Side-chain swaps in a nanobody against a BON domain protein

The surface this nanobody covered was a helix and a neighbouring strand of a BON domain-containing protein from Streptomyces atratus. The helix offered small hydrophobic side chains among charged ones, while the strand carried valine and acidic residues. All structures and outcomes here were computed by a model, and none was tested in the laboratory.

Target sequence: MHRSALLNAPIRDDAGIREEIESRILAEHFPSARNTIEVTVRNGVVNVSGRIAEADVPRLLAAVEAIDDVTEVVDHLNTVTG

Starting nanobody: QVQLQESGGGLVQAGGSLRLSCKASGIPEKIYNETWYRQAPGKERELVALIGKKRSSRTVDSVKGRFTISRDNVQNTVYLEMNNLKPEDTAVYYCNALVLDDNDYYWGQGTQVTVSS

Predicted starting complex, target first:
Amino acid sequence: MHRSALLNAPIRDDAGIREEIESRILAEHFPSARNTIEVTVRNGVVNVSGRIAEADVPRLLAAVEAIDDVTEVVDHLNTVTG
Amino acid sequence: QVQLQESGGGLVQAGGSLRLSCKASGIPEKIYNETWYRQAPGKERELVALIGKKRSSRTVDSVKGRFTISRDNVQNTVYLEMNNLKPEDTAVYYCNALVLDDNDYYWGQGTQVTVSS
């Protein structure tokens, strides 16, 4: 469903936000965590969970928060060494 | 460029409290998150707490319930309130800011926290 076909919906809905996180952010910049991170989005609120290296946490959260339509990020990540 | 200035460290007895401050200047509007790290003698630097622009925040398990991170966006200052301090909290505490550009991390000079038993 294209954004132009939903005149009463925001430009980037929850599904679009989730897809950007999974297909662009995780796949391109965090490939080792791609399969261990779960992302849910509801009303612009992003919940991130799963396993990630501690050193990657600041960059992941910053990248998610940089998405304009994201209003809040809830961090349930479990950090691992390495 | 971002400059960070830490303050609030010192000597405190076990069970006591301290409030660390990290004031950002330069281009603080480009900061995406601030992180407090600490490094005890002979140990690796470790993340303690993080606060982001959009209500993301976390503290590590060893300080959960005792340390609170917060931000004053008017003053561009991040605080680490440390309660019920223990000798194992003794370390140099560093403020770090991430500018989401191409992995630009900015560090303060550190502030010593010493907790006596």

Residues are numbered sequentially along each chain, without an antibody numbering scheme. Every swap was made in the binder, and each round was compared with the current lead, initially the starting nanobody.

Round 1. Y32F/N33D changed CDR1, where Tyr32 lay against the target's Ala62 and Ala66, and Asn33 touched its Pro58 and hydrogen-bonded to that residue's backbone. The variant scored far below the start and was dropped. The model could not place it reliably. Aspartate cannot donate asparagine's hydrogen bond, a possible cause, although the lost tyrosine hydroxyl was not tested separately.

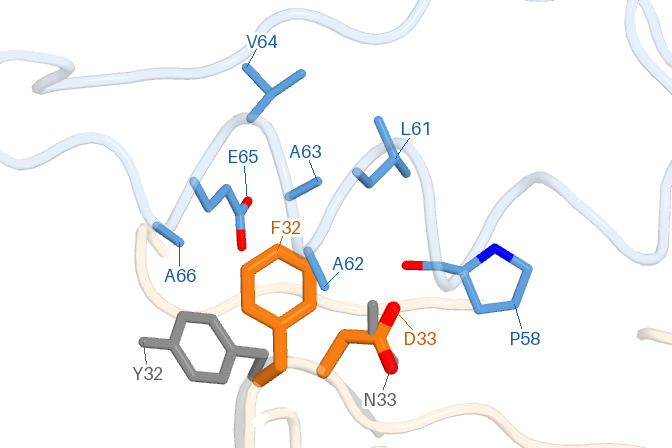
Y32F/N33D laid onto the earlier pose near target Pro58, Ala62 and Ala66, with old side chains gray, new ones orange and target residues blue. In every panel, a dashed line is a polar contact in that particular model; the text goes by what most predictions agree on, which may be fewer bonds.

Round 2. R58S/Y105N replaced CDR2's Arg58, which formed a salt bridge with the target's Asp75 and a hydrogen bond to its Leu77 backbone, and CDR3's Tyr105, which bonded to its Arg59. Predicted binding was much worse, so neither swap was kept. No dependable pose emerged, plausibly because the shorter side chains could not reach those partners.

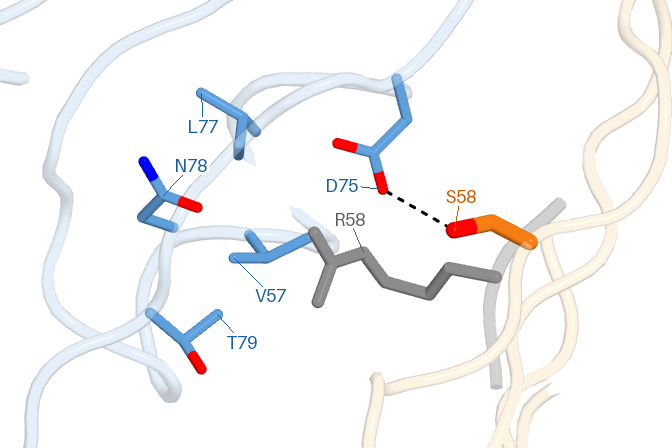
R58S near target Val57, Asp75 and Leu77.

Round 3. S56T/R58K/L98Y altered Ser56 in CDR2, hydrogen-bonded to the target's Glu65 and Val73; Arg58, paired with its Asp75; and Leu98 in CDR3, resting on its Pro58 and Arg59. The trio was predicted to bind better and became the current lead. Thr56 kept the Glu65 bond, Lys58 kept the salt bridge, and Tyr98 also reached the target's Ala62. Broader packing may have outweighed lost hydrogen bonds, including those to the target's Val73 backbone, but no swap could be credited individually.

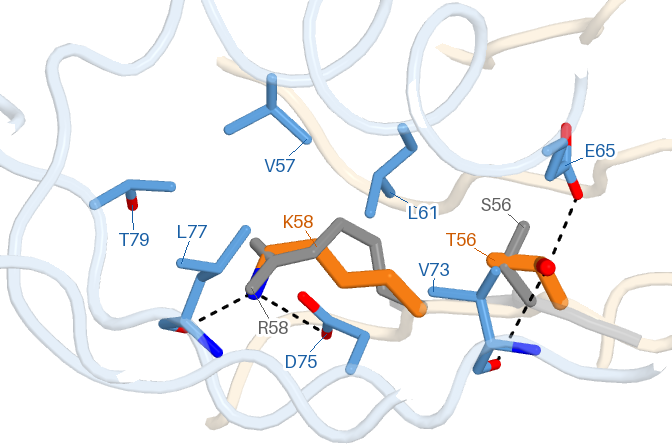
S56T and R58K among target Glu65, Val73, Asp75 and Leu77.

Round 4. R55G removed a CDR2 side chain that formed a salt bridge with the target's Glu72. The modelled interaction got weaker, and the lead stood. Gly55 only grazed the target's Glu65, to which the binder's Thr56 gained a backbone hydrogen bond. In this background, that apparently did not make up for the missing arginine.

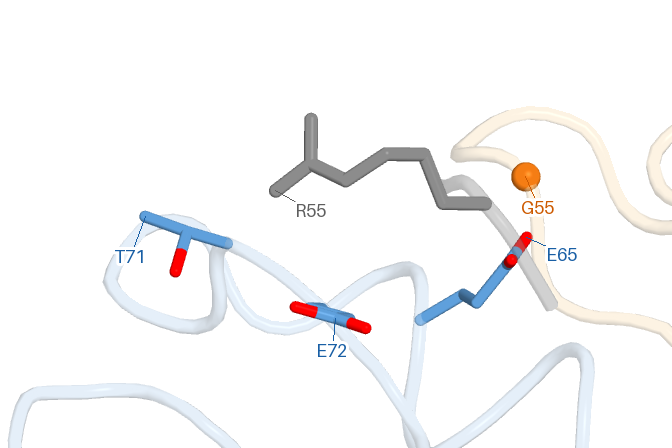
R55G beside target Glu65, Thr71 and Glu72.

Round 5. Y32L/G52N exchanged Tyr32, over the target's Ala62 and Ala66, and CDR2's Gly52, which just brushed its Glu65. The pair was predicted to be strongly deleterious and was discarded. Its placement was uncertain. A side chain at position 52 may have crowded the loop against the helix, though the leucine could also have contributed.

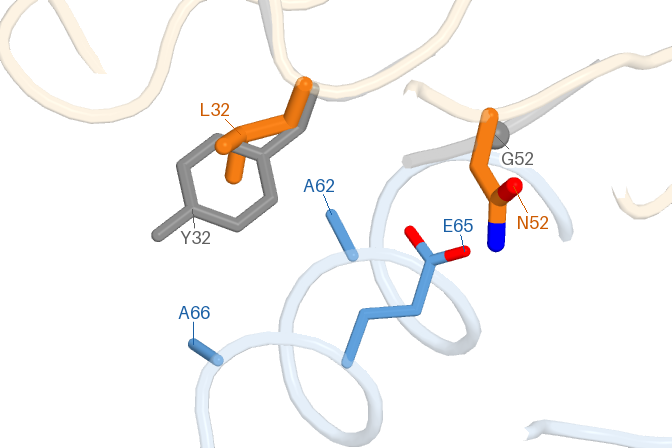
Y32L/G52N overlaid on the earlier pose, with target Ala62, Glu65 and Ala66.

Round 6. K53S/T56P changed two CDR2 residues hydrogen-bonded to the target's Glu65: Lys53 through its backbone, and Thr56, which also touched the target's Val73. By the model, this variant was far less likely to bind, and it was set aside. No convincing complex formed. Proline lacks both a hydroxyl and a backbone NH, so it may have disrupted the bonding around the glutamate; serine's share was unknown.

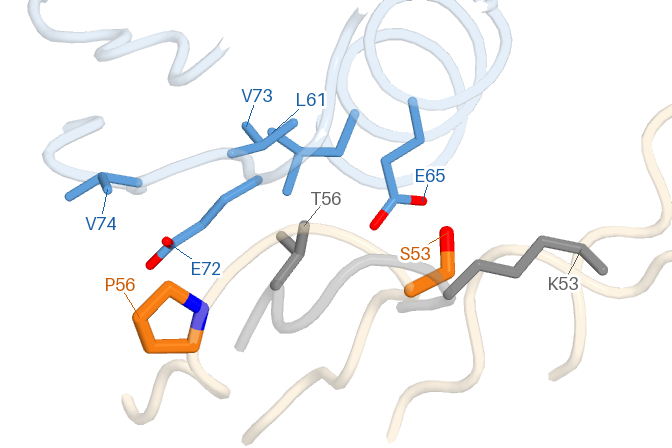
K53S/T56P superimposed on the earlier pose near target Leu61, Glu65 and Val73.

Round 7. L50Y/Y98I replaced CDR2's Leu50, seated against the target's Pro58 and Leu61, and Tyr98, which covered its Pro58, Arg59 and Ala62. The result scored far below the lead and went no further. Tyr50 gained a hydrogen bond to the target's Asp75 but left Pro58, while Ile98 no longer reached Ala62. The new polar contact seemingly could not repay the disturbed packing along the helix.

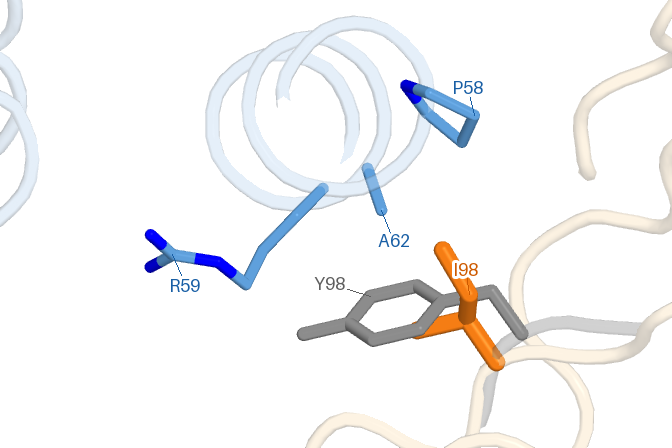
Y98I against target Pro58, Arg59 and Ala62.

Round 8. L100V shortened a CDR3 side chain that lay on the target's Ala62. Predicted binding fell sharply, so leucine stayed. Val100 hardly reached the alanine, although the binder's Tyr105 gained a hydrogen bond to the target's Ala55 backbone. Lost packing or valine's branching near the backbone may have mattered, but the contacts alone did not explain so large a fall.

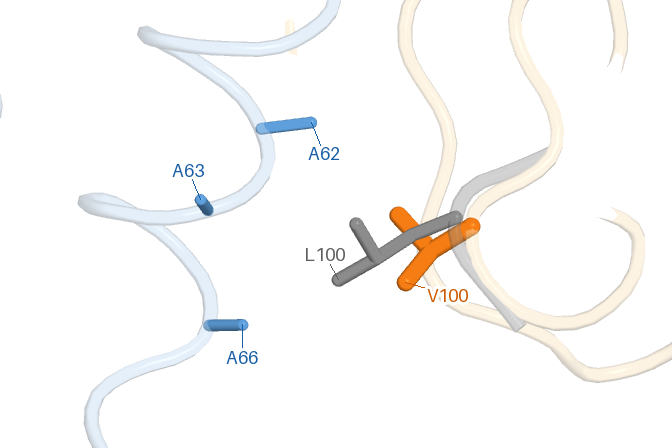
L100V facing target Ala62, Ala63 and Ala66.

Round 9. G52R/T56W/Y105D altered Gly52, close to the target's Glu65; Thr56, bonded to that glutamate; and Tyr105, resting on its Pro58. The combination was predicted to bind much worse and was rejected. The model found no trustworthy arrangement. Two bulky additions might have overfilled the space beside the glutamate, with the loss of the tyrosine ring another possible cost.

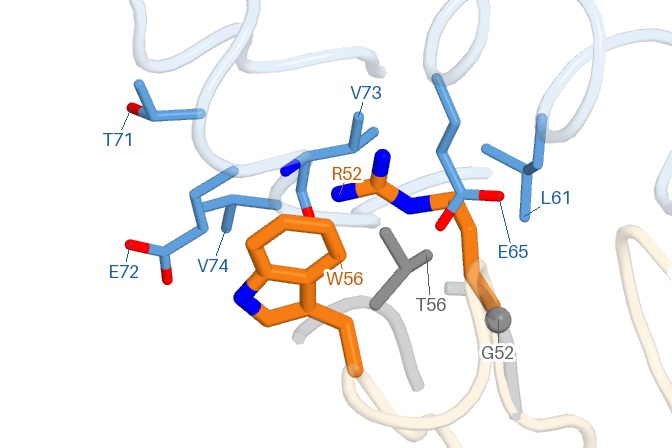
G52R and T56W laid onto the earlier pose near target Leu61, Glu65 and Val73.

Round 10. R55K/S57L/L100G changed Arg55, paired with the target's Glu72; CDR2's Ser57, which skimmed its Asp75; and Leu100, on its Ala62. The variant scored below the lead and was not retained. Lys55 lost the salt bridge, Leu57 made only glancing contacts, and Gly100 made no lasting ones. These losses probably hurt, yet the decline was smaller than with L100V alone, so side-chain length at position 100 was not the whole story.

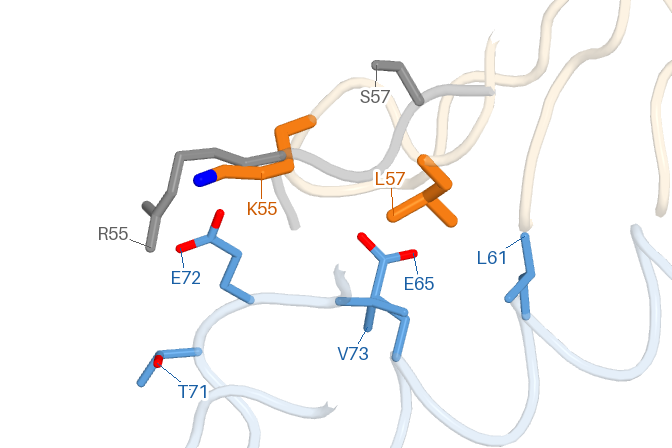
R55K and S57L near target Glu65, Glu72 and Val73.

Round 11. Y32D put a small acidic residue in place of the ring lying across the target's Ala62 and Ala66. The swap was predicted to be beneficial and was carried forward. Asp32 touched only Ala62, while the binder's Thr56 gained contact with the target's Leu61. The ring was evidently dispensable, though the contacts gave no clear reason for the gain.

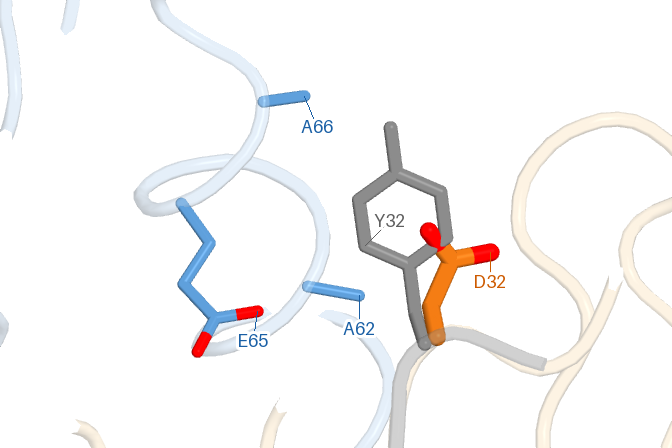
Y32D next to target Ala62, Glu65 and Ala66.

Round 12. R55G/S57T changed Arg55, still paired with the target's Glu72, and Ser57, in faint contact with its Val73 and Asp75. The modelled interaction got stronger, making this the current lead. Gly55 and Thr56 both gained backbone hydrogen bonds to the target's Glu65, while Thr57 remained peripheral. Glycine may have let the loop close around the glutamate. Because R55G had scored worse in round 4, its value seemed to depend on Thr57, Asp32 or both.

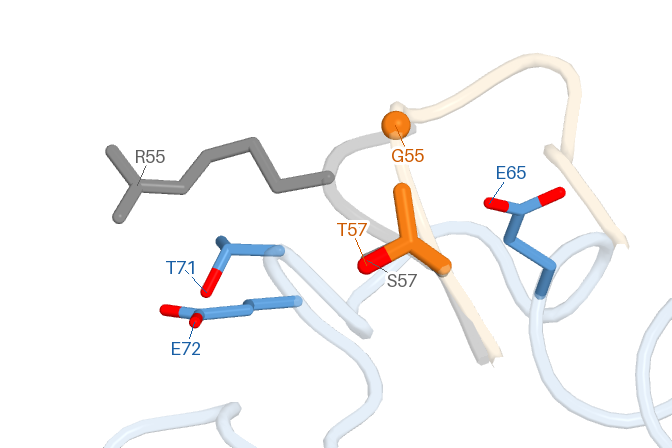
R55G/S57T with target Glu65, Thr71 and Glu72.

Round 13. T57G removed a side chain that only brushed the target's Asp75. The design was far less likely to bind, by the model, and threonine was retained. Gly57 had no persistent target contact, but so small a change in contacts could not account for the result. Another glycine may have left CDR2 too flexible.

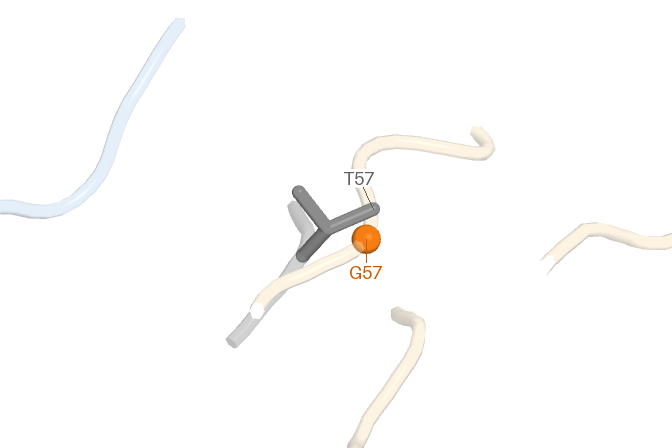
T57G, with the old binder laid onto the new pose and no target residue near enough to draw.

Round 14. G52R/K54H replaced Gly52, beside the target's Glu65, and CDR2's Lys54, which hydrogen-bonded to the backbone of its Glu65, Ile67 and Val70. The pair scored far below the lead and was abandoned. Arg52 formed a salt bridge with Glu65, but His54 lost its hold on the target, and the binder's Lys53 and Thr56 lost their Glu65 bonds. One new ion pair apparently could not replace that network.

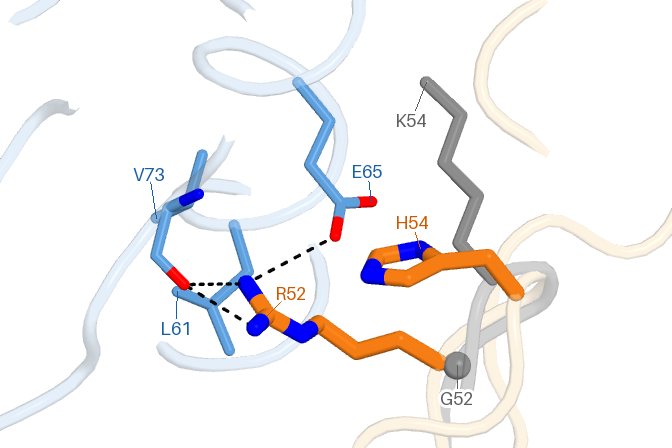
G52R/K54H near target Leu61, Glu65 and Val73, with the old binder laid onto the new pose.

Round 15. D32Q/Y105K changed two residues now making only light contact: Asp32 with the target's Ala62 and Glu65, and Tyr105 with its Ala55, Pro58 and Arg59. Together they were predicted to be neutral, and the lead was unchanged. Gln32 met both Ala62 and Ala66 and hydrogen-bonded to Glu65, whereas Lys105 made no stable contact and neighbouring CDR3 packing thinned. Gains and losses may have cancelled.

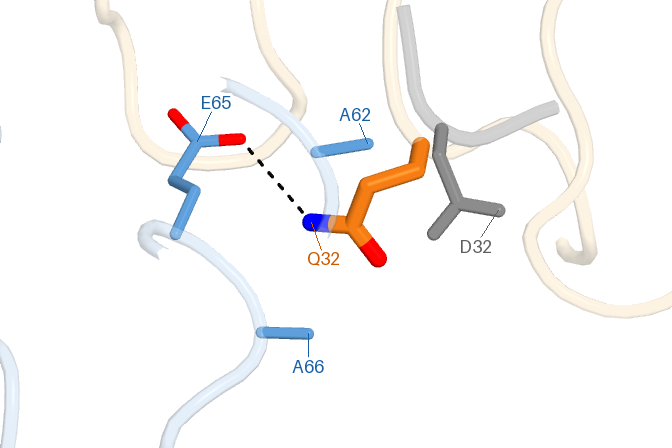
D32Q alongside target Ala62, Glu65 and Ala66.

Round 16. L50I/K54Y/T56L altered Leu50, on the target's Pro58 and Leu61; Lys54, bonded to its backbone at the end of the helix; and Thr56, bonded to its Glu65. Predicted binding was much worse, and none was adopted. Ile50 traded Leu61 for the target's Val57, while Tyr54 and Leu56 touched the target without hydrogen bonds. Hydrophobic contact was probably a poor substitute at this polar site.

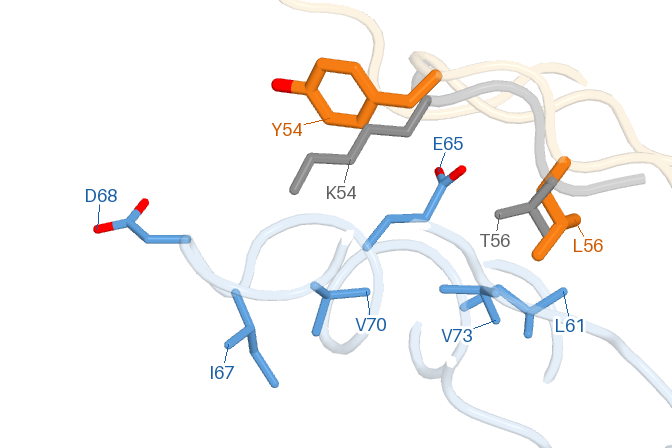
K54Y and T56L among target Leu61, Glu65, Ile67, Val70 and Val73.

Round 17. D32A/N33R/K58R changed Asp32, lightly touching the target's Ala62 and Glu65; Asn33, bonded to its Pro58 backbone; and Lys58, paired with its Asp75. The set was predicted to be strongly deleterious and was left out. Ala32 stayed marginal, Arg33 added a salt bridge to Glu65, and Arg58 kept the Asp75 pairing. However, the binder's Leu47, Tyr98 and Leu100 lost packing against the helix, perhaps because the bulky Arg33 displaced them.

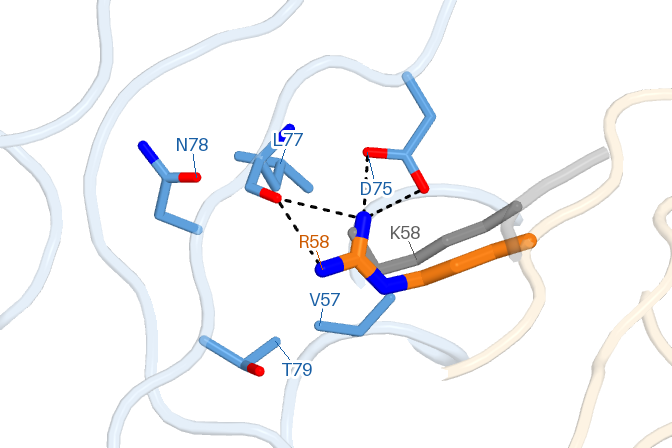
K58R near target Val57, Asp75 and Leu77.

The best design overall came from round 12 and carried Y32D/R55G/S56T/S57T/R58K/L98Y. It was predicted to bind far better than the start, with a confidently modelled interface.

Final nanobody: QVQLQESGGGLVQAGGSLRLSCKASGIPEKIDNETWYRQAPGKERELVALIGKKGTTKTVDSVKGRFTISRDNVQNTVYLEMNNLKPEDTAVYYCNAYVLDDNDYYWGQGTQVTVSS

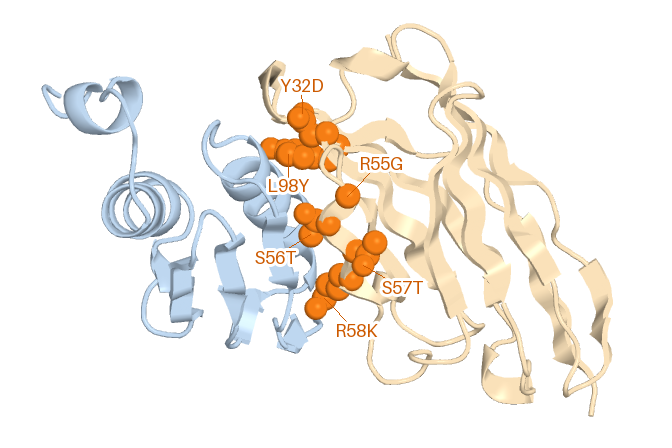
The final complex, with the target pale blue, the binder pale orange and side chains that differ from the start as orange spheres.

For this target, the predictions favored a CDR2 that surrounded the target's Glu65 with hydrogen bonds, using the backbone of binder residues 53 to 56 and a small hydroxyl side chain at 56. They also favored two long, positive side chains: Lys54, reaching the target's backbone at Glu65, Ile67 and Val70, and Lys58, pairing with its Asp75. Glycine suited binder position 52, and suited 55 in the presence of Asp32 and Thr57.

Along the target's helix, the model preferred hydrophobic cover from the binder's Leu47, Leu50, Tyr98 and Leu100, with Asn33 donating a hydrogen bond to the target's Pro58 backbone. Binder position 32 accepted a polar residue in place of a ring.

The clearest swaps to avoid, by prediction, were valine at 100 and glycine at 57. Variants that enlarged Gly52, replaced Asn33 or Lys54, or put proline or a large hydrophobe at 56 also scored poorly, though always alongside other swaps. New salt bridges did not rescue designs that lost the existing hydrogen bonds or helix packing.